A site made largely of exposed hydrophobic side chains, with arginines along its edge, poses a double problem: a binder must cover the greasy surface closely while giving the charged and polar groups acceptable partners. The target here was a DUF4157 domain-containing protein from Actinomycetes, and the binder was a helical miniprotein of 65 residues. All structures and changes in binding described here were computed, and none was checked by measurement.

Target sequence: MTAAQRLRQAANLINGSTVLGVAVAVAARTRLSSGPRGLILAAGYRWRLPFARAFTLGNVVLCRGPAHDLLSLPALLGHEERHCTQYAWCLGVPFIPLYLAAAGWSVLRTGNPGTANIFERHAGLAAGGYPSGESLASRGWS

Starting binder: EPPTYDELFDRMFDMMDNGPDEEEFKKLEKEFLELAKKNPDMDAFIVLMTFFMMSQMYKAFKLFN

Here is the predicted structure of the unmutated complex.
């Protein structure tokens, strides 16, 4: 692990986002395992929300399938790792309402919670399975 | 040519990951404010709040030495 990755891990522990992620992972009866670069993988997430293949709370990446499926998808794992970084530098739990505001703005602009969401664009739209803003804009009349 | 909000956002996170310094922080702040004057929208608000949160983390790191 790099110094920045250790700092991110410590920040997300202190700011409460990793604690929240572990609490959700335990409540959802996921299988926790150690991931790369200080990430924690929570496999077998079965709750209906969020509507996502994987999502991140602090250093915890929760996914619906087994951990090896996520590890075999480095683009998706990297997308979720960018959210881990967002939690670290956005003071942890306060990041959540700001993300939701960005998602809501994206829905208003595009009909999709990720396409114009600057946090999702930073994490990588294609890697997260979101359509590009250019694609939606060019199709807005047809 | 002026940066986009996406470009500023990427630079903000890269700065924090690579070890922030006061010069780069001030440069990003200036560029953000110029862009926000031209494009005051929800993206400007979200980037402003993100920058504010990062500045708090930076101040905490400075105190810790």
């Amino acid at each position: 692990m790099t110094a920045a990755q250790r700092l991110r891990q410590a920040a997300n522990l202190i700011n409460g986002s990793t604690v929240l992620g572990v609490a959700v992972a335990v409540a959802a009866r996921t299988r926790l395992s150690s991931g790369p670069r200080g990430l924690i993988l929570a496999a077998g997430y079965r709750w209906r929300l969020p509507f996502a293949r994987a999502f991140t709370l602090g250093n915890v990446v929760l996914c619906r399938g087994p951990a090896h499926d996520l590890l075999s998808l480095p683009a998706l794992l990297g997308h979720e790792e960018r959210h881990c970084t967002q939690y670290a530098w956005c003071l942890g739990v306060p990041f959540i309402p700001l993300y939701l505001a960005a998602a809501g703005w994206s829905v208003l602009r595009t009909g999709n919670p990720g396409t114009a969401n600057i946090f999702e664009r930073h994490a990588g739209l294609a890697a997260g399975g979101y359509p590009s803003g250019e694609s939606l804009a060019s199709r807005g009349w047809s | 040519e002026p940066p986009t909000y996406d470009e500023l956002f990427d630079r903000m996170f890269d700065m924090m990951d690579n070890g922030p310094d006061e010069e780069e922080f001030k440069k990003l702040e200036k560029e953000f404010l110029e862009l926000a004057k031209k494009n005051p929208d929800m993206d400007a608000f979200i980037v402003l709040m993100t920058f504010f949160m990062m500045s708090q983390m930076y101040k905490a790191f400075k105190l810790f030495n």

The starting binder met the target with its first and third helices. From helix 1, F9 lay against the target's I118, F119 and H122, and F13 against T85, Q86, W89 and H122. Binder M16 packed on target W89 and D17 hydrogen-bonded to it, while D6 and D10 formed salt bridges with target R121 and R82, respectively. Helix 3 supplied I46, F61 and several methionines, which spread over the target from W105 through L98 and L91 to W89 and L7. Each trial edited the best design so far, called the incumbent, and was compared with it.

Trial 1 made the binder edits D21T and Q56I, and predicted affinity rose. Loop position 21 had no lasting contact with the target in either form. On helix 3, Q56 had only grazed target L91, whereas isoleucine packed against it, and binder D43 gained a salt bridge with target R121. A hydrocarbon side chain is a better neighbour for leucine than an amide is, which plausibly explains the gain, though the paired edits could not be separated. Both entered the incumbent.

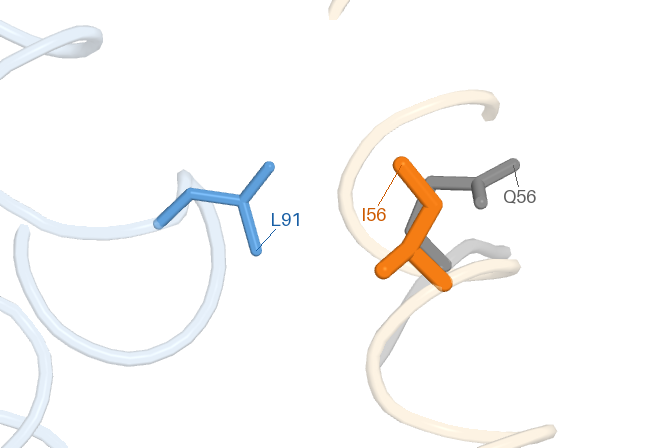
Q56I beside target L91, with the old side chain in gray, the new one in orange and target residues in blue. Each close-up shows one of several predicted models, with close polar atoms joined by dashes; the discussion ignores those that don't recur across predictions.

Trial 2 combined F13W with I56P, and predicted affinity fell steeply. The variant had no reliable bound arrangement, so its contacts could not be read. Tryptophan may have been too large for the space F13 occupied by target T85, Q86, W89 and H122. Proline, which lacks a backbone NH, may also have distorted helix 3 where I56 had met L91. Neither edit was kept.

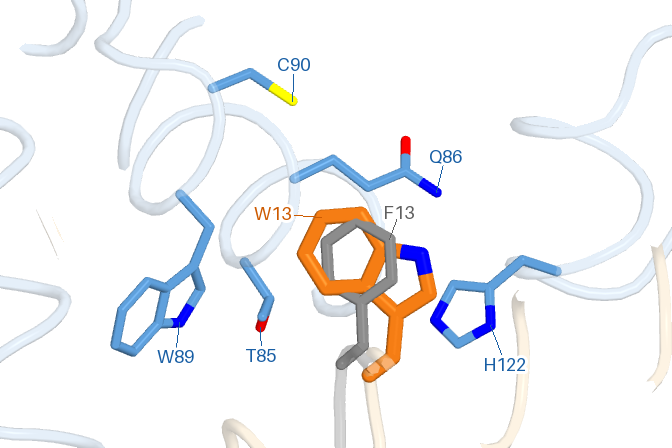
F13W with target T85, Q86, W89, C90 and H122.

With F45Q and T50I in trial 3, predicted affinity fell far below the incumbent's. Both helix 3 residues had been marginal at the interface, F45 brushing target L98 and T50 brushing C90, L98 and F119. The variant could not be placed with confidence, and such light contacts do not explain why. Perhaps these residues supported the binder's fold or left little room for change. The pair was discarded.

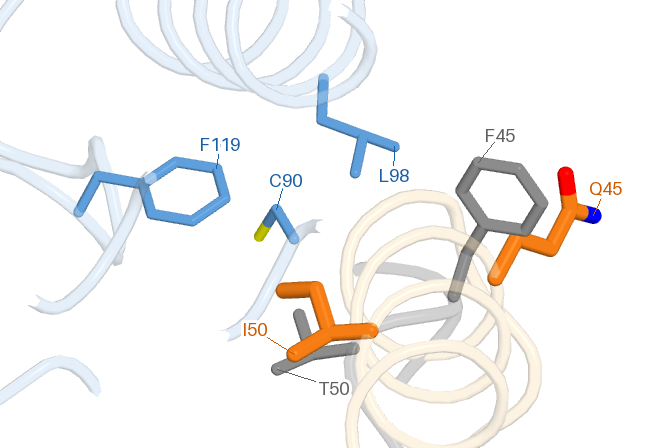
T50I and F45Q near target C90, L98 and F119.

Trial 4 introduced Y5R and M57P, and predicted affinity fell. On helix 1, arginine lost the faint contact that Y5 had made with target I118. On helix 3, proline still met target W89 but no longer reached L91. Binder F13 picked up target I118 and F119, and M16 picked up Q86, but F9 lost F119 and D6 lost its salt bridge to R121. This pattern suggests that helix 1 had shifted to a less favorable seat. The incumbent stood.

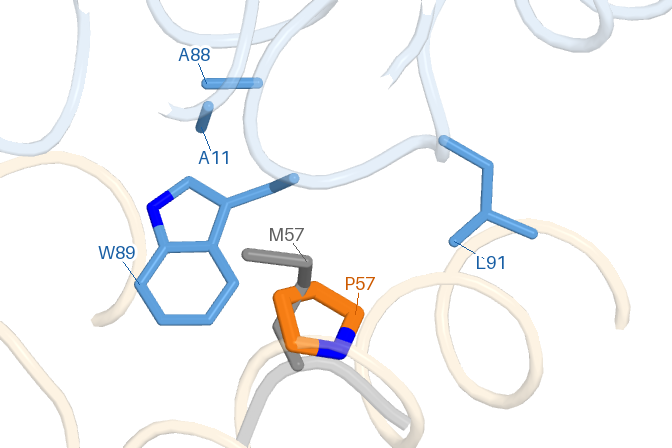
M57P among target A11, A88, W89 and L91.

Y5A and M49I, tried in trial 5, brought a large fall in predicted affinity. Alanine grazed target I118 as tyrosine had, and isoleucine on helix 3 packed on target L98 as methionine had, so the contacts offered no explanation. Isoleucine branches next to the backbone and is less adaptable than methionine, and removing a tyrosine ring can loosen a fold, but these were only possibilities. Both edits were dropped.

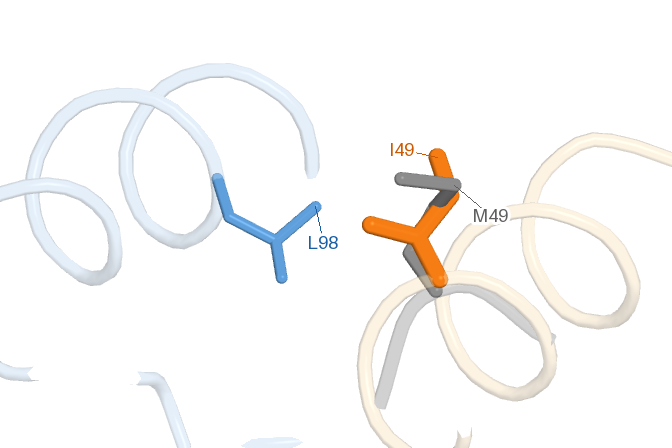
M49I next to target L98.

Trial 6 paired D6E with F61A, and predicted affinity stayed about level. Glutamate kept the salt bridge to target R121 despite its extra methylene, while alanine gave up the contact between F61 and target L7. Binder D43 switched from target R121 to R109, and I46 lost I118. Unless the edits offset each other, either acid could serve at position 6 and the ring at 61 contributed little. The incumbent was retained.

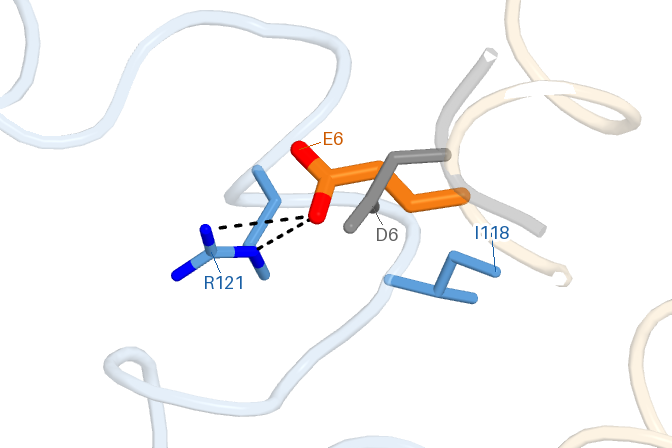
D6E with target I118 and R121.

In trial 7, the edits were M53W and M57Y, and predicted affinity fell sharply. Tryptophan at 53 kept target C90, L91 and P94 but lost L98. Tyrosine at 57 kept W89 and L91 and added A11. Rigid rings probably followed this uneven surface less well than flexible methionines did, and touching a new residue was no guarantee of a better fit. Neither was carried forward.

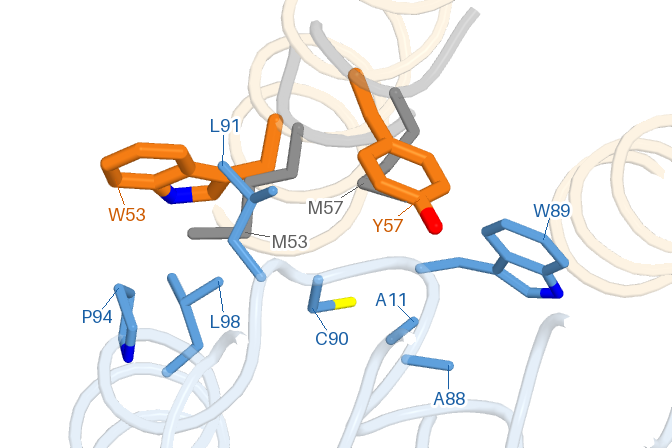
M53W and M57Y against target A11, A88, W89, C90, L91, P94 and L98.

Trial 8 added a hydroxyl to each of two rings through F9Y and F61Y, and predicted affinity fell a long way. No dependable complex emerged. F9 had been nestled against target I118, F119 and H122, and F61 had rested on L7. A hydroxyl needs both room and a hydrogen-bond partner, and the more enclosed position 9 seemed the likelier place to lack them. The incumbent was unchanged.

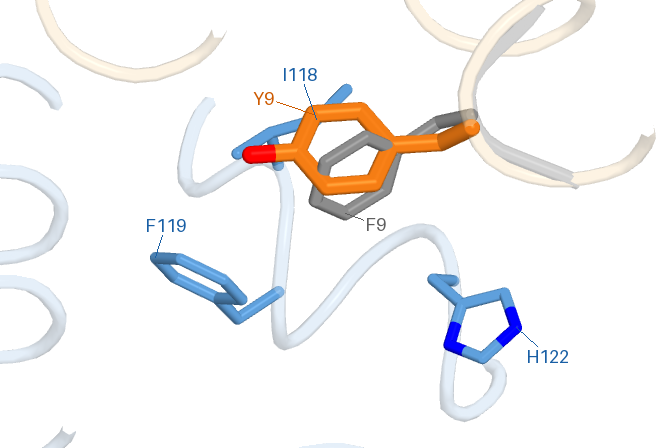
F9Y by target I118, F119 and H122.

When trial 9 made M54Q and N65Q, predicted affinity rose. Glutamine at 54 on helix 3 packed on target W89 just as methionine had, and the terminal residue 65 stayed clear of the target. The contacts therefore did not account for the rise, although they showed that a neutral polar side chain of similar length could lie against this tryptophan. Both edits joined the incumbent.

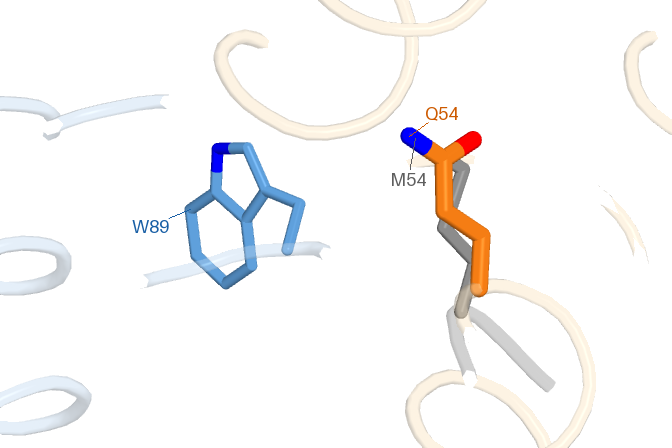
M54Q alongside target W89.

Trial 10 tested M16T and D43I, and the fall in predicted affinity was large. Threonine on helix 1 still touched target W89. On helix 3, D43 had packed on target I118 and paired with R121, but isoleucine did neither and merely skimmed W105. Binder D17 lost its hydrogen bond to W89, F13 lost C90 and I46 lost L98. A new backbone hydrogen bond between Q54 and W89 evidently did not compensate. Losing a charge partner and shortening residue 16 could both have contributed, and the variant was set aside.

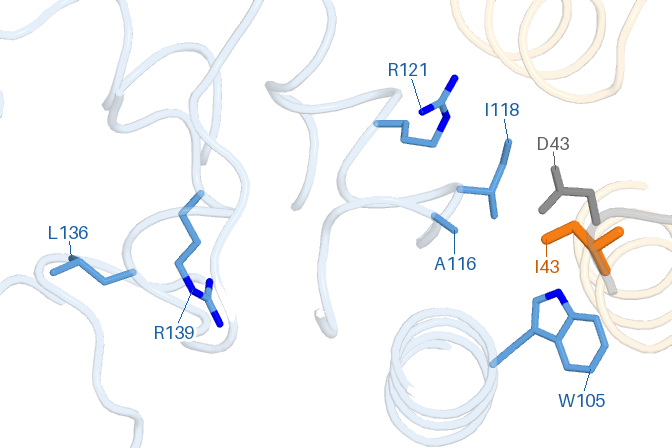
D43I with target W105, A116, I118, R121, L136 and R139.

After Q54E and F61H in trial 11, predicted affinity fell heavily. In the incumbent both helix 3 residues lay on target W89, but the variant's placement was too uncertain to interpret. Glutamate is nearly the shape of glutamine, yet its charge is costly to shield from water, and histidine is more polar than phenylalanine. Either might have suited the tryptophan poorly, and neither was adopted.

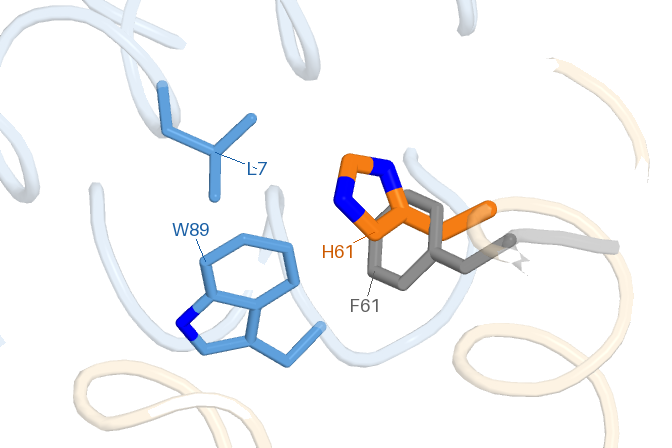
F61H near target L7 and W89, with the variant laid onto the earlier design's pose.

Trial 12 brought F9M and M42S, and predicted affinity fell by a wide margin. Again there was no trustworthy bound structure. Methionine could not offer the flat face that F9 had presented to target I118, F119 and H122, and serine was probably too small and polar to replace M42 of helix 3 on target W105. The incumbent kept both original residues.

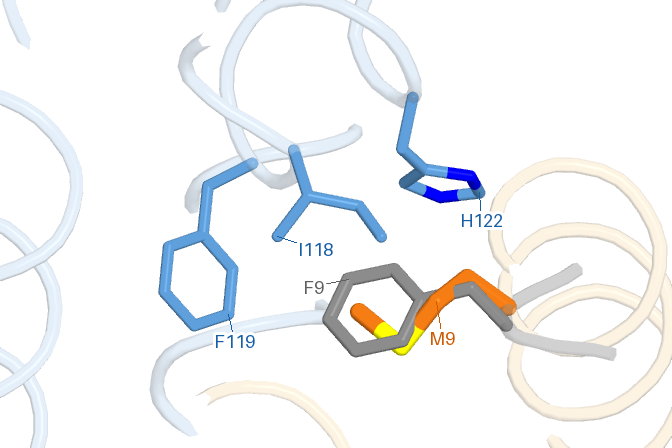
F9M with target I118, F119 and H122.

The edits in trial 13 were D41N and F61L, and predicted affinity rose. Loop residue D41 had grazed target W141 and F61 had packed on W89, yet neither replacement held a steady contact. No new contact explained the gain, though it agreed with the earlier suggestion that position 61 did not need a ring. The incumbent took on both edits.

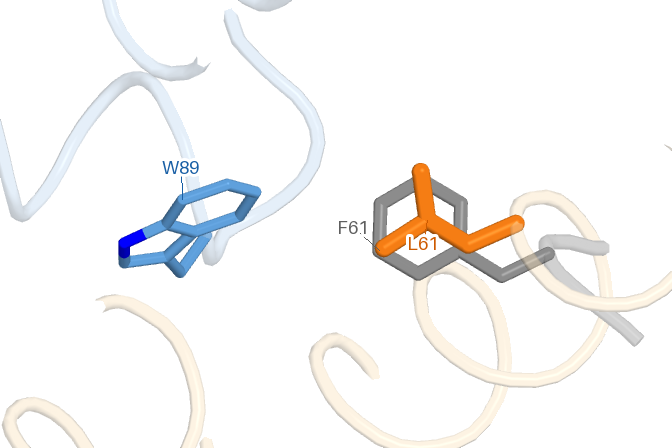
F61L near target W89.

Trial 14 changed neighbouring turns of helix 1 with F9Y and F13L, and predicted affinity fell steeply. The two phenylalanines had together covered the target from W89 and C90 across H122 to I118 and F119, and without them no convincing complex formed. This second failure involving F9Y strengthened the suspicion against the hydroxyl, although the smaller leucine at 13 could also have been responsible. Both were rejected.

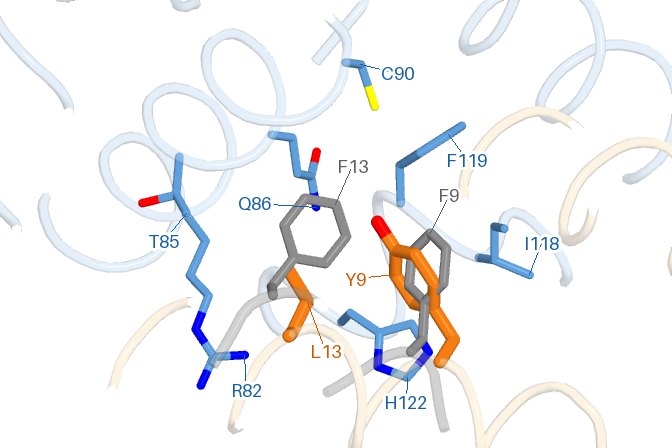
F13L and F9Y with target R82, T85, Q86, C90, I118, F119 and H122.

In trial 15, F13L was combined with M16I, and predicted affinity again fell far. Both positions had packed on target W89, with F13 also reaching T85, Q86, C90 and H122, and the variant could not be positioned reliably. With the earlier F13W result, this suggested a space matched to phenylalanine, with leucine too small and tryptophan too large. A branched residue at 16 may have added to the loss. The incumbent remained.

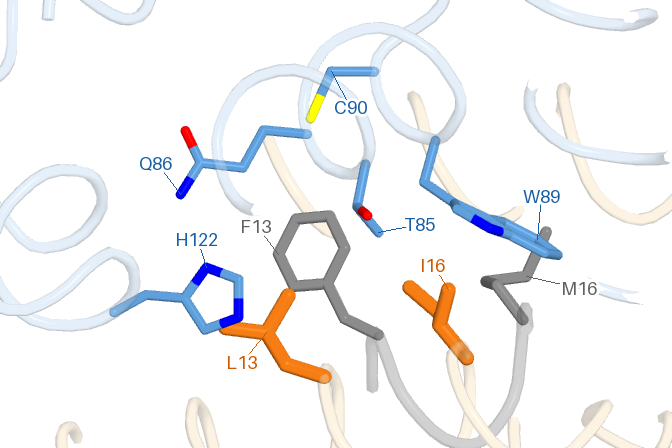
F13L and M16I against target T85, Q86, W89, C90 and H122.

Trial 16 removed two negative charges through E1S and D10N, and predicted affinity rose. Residue 1 had no stable target contact before or after. On helix 1, the salt bridge from D10 to target R82 became a hydrogen bond from asparagine. An amide costs less to strip of water than a carboxylate does, which may have helped, but the edit at the terminus could also have mattered. Both were carried forward.

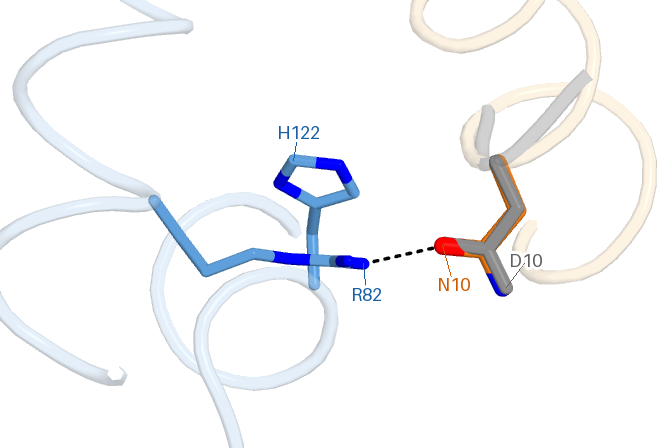
D10N with target R82 and H122.

Trial 17 made N10D and F32L, and predicted affinity barely moved. The restored aspartate only brushed target R82 and H122, without re-forming the salt bridge. Position 32 on helix 2 stayed away from the target, and binder M42 lost contact with target A101. This result cautioned against crediting the preceding gain to asparagine alone, since either residue seemed acceptable at 10. The incumbent was kept.

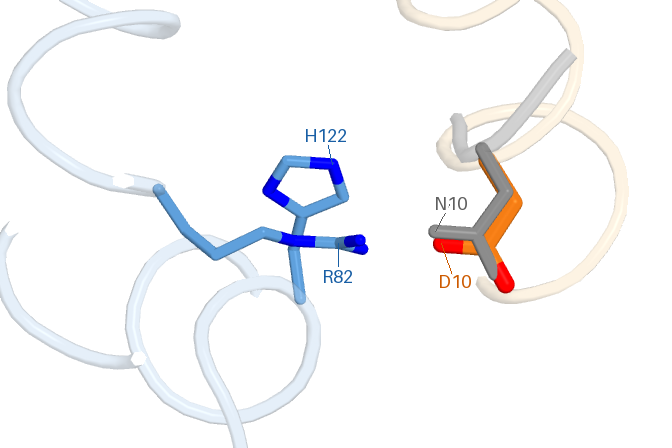
N10D with target R82 and H122.

The best design overall was the one from trial 16, carrying E1S, D10N, D21T, D41N, M54Q, Q56I, F61L and N65Q. Its predicted affinity was far above that of the start, and its interface was modelled with confidence, with L61 now resting on target L7.

Final binder: SPPTYDELFNRMFDMMDNGPTEEEFKKLEKEFLELAKKNPNMDAFIVLMTFFMQSIMYKALKLFQ

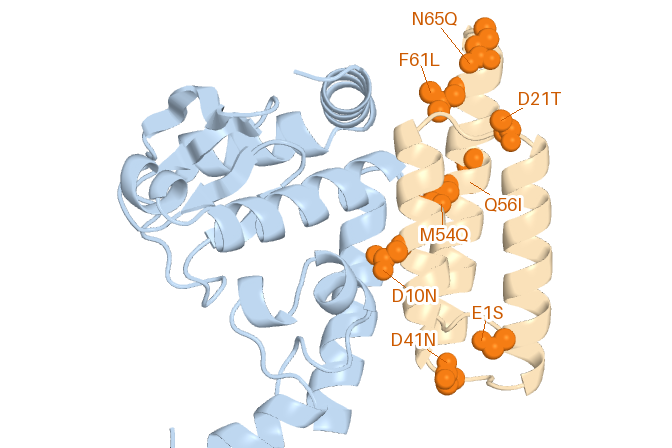
The final complex, with the target in pale blue, the binder in pale orange and side chains that differ from the start as orange spheres.

Because the edits came in pairs, the preferences at single positions remain inferences. The predictions favor phenylalanine at binder positions 9 and 13, covering the target's I118, F119 and H122 and the stretch around T85 to C90. They favor surrounding target W89 with methionines at 16 and 57, a neutral glutamine at 54 and a hydrogen bond from D17. Along helix 3, they favor nonaromatic hydrophobic side chains: M42 on target W105, I46, M49 and M53 around L98, and I56 on L91. At the edge, acids at 6 and 43 suit target R121, while position 10 near R82 accepts an amide or an acid, and position 61 needs no ring. They argue against prolines in helix 3, bulky rings at 53 and 57, added polarity at 9, a negative charge at 54, and branched replacements for the methionines at 16 and 49.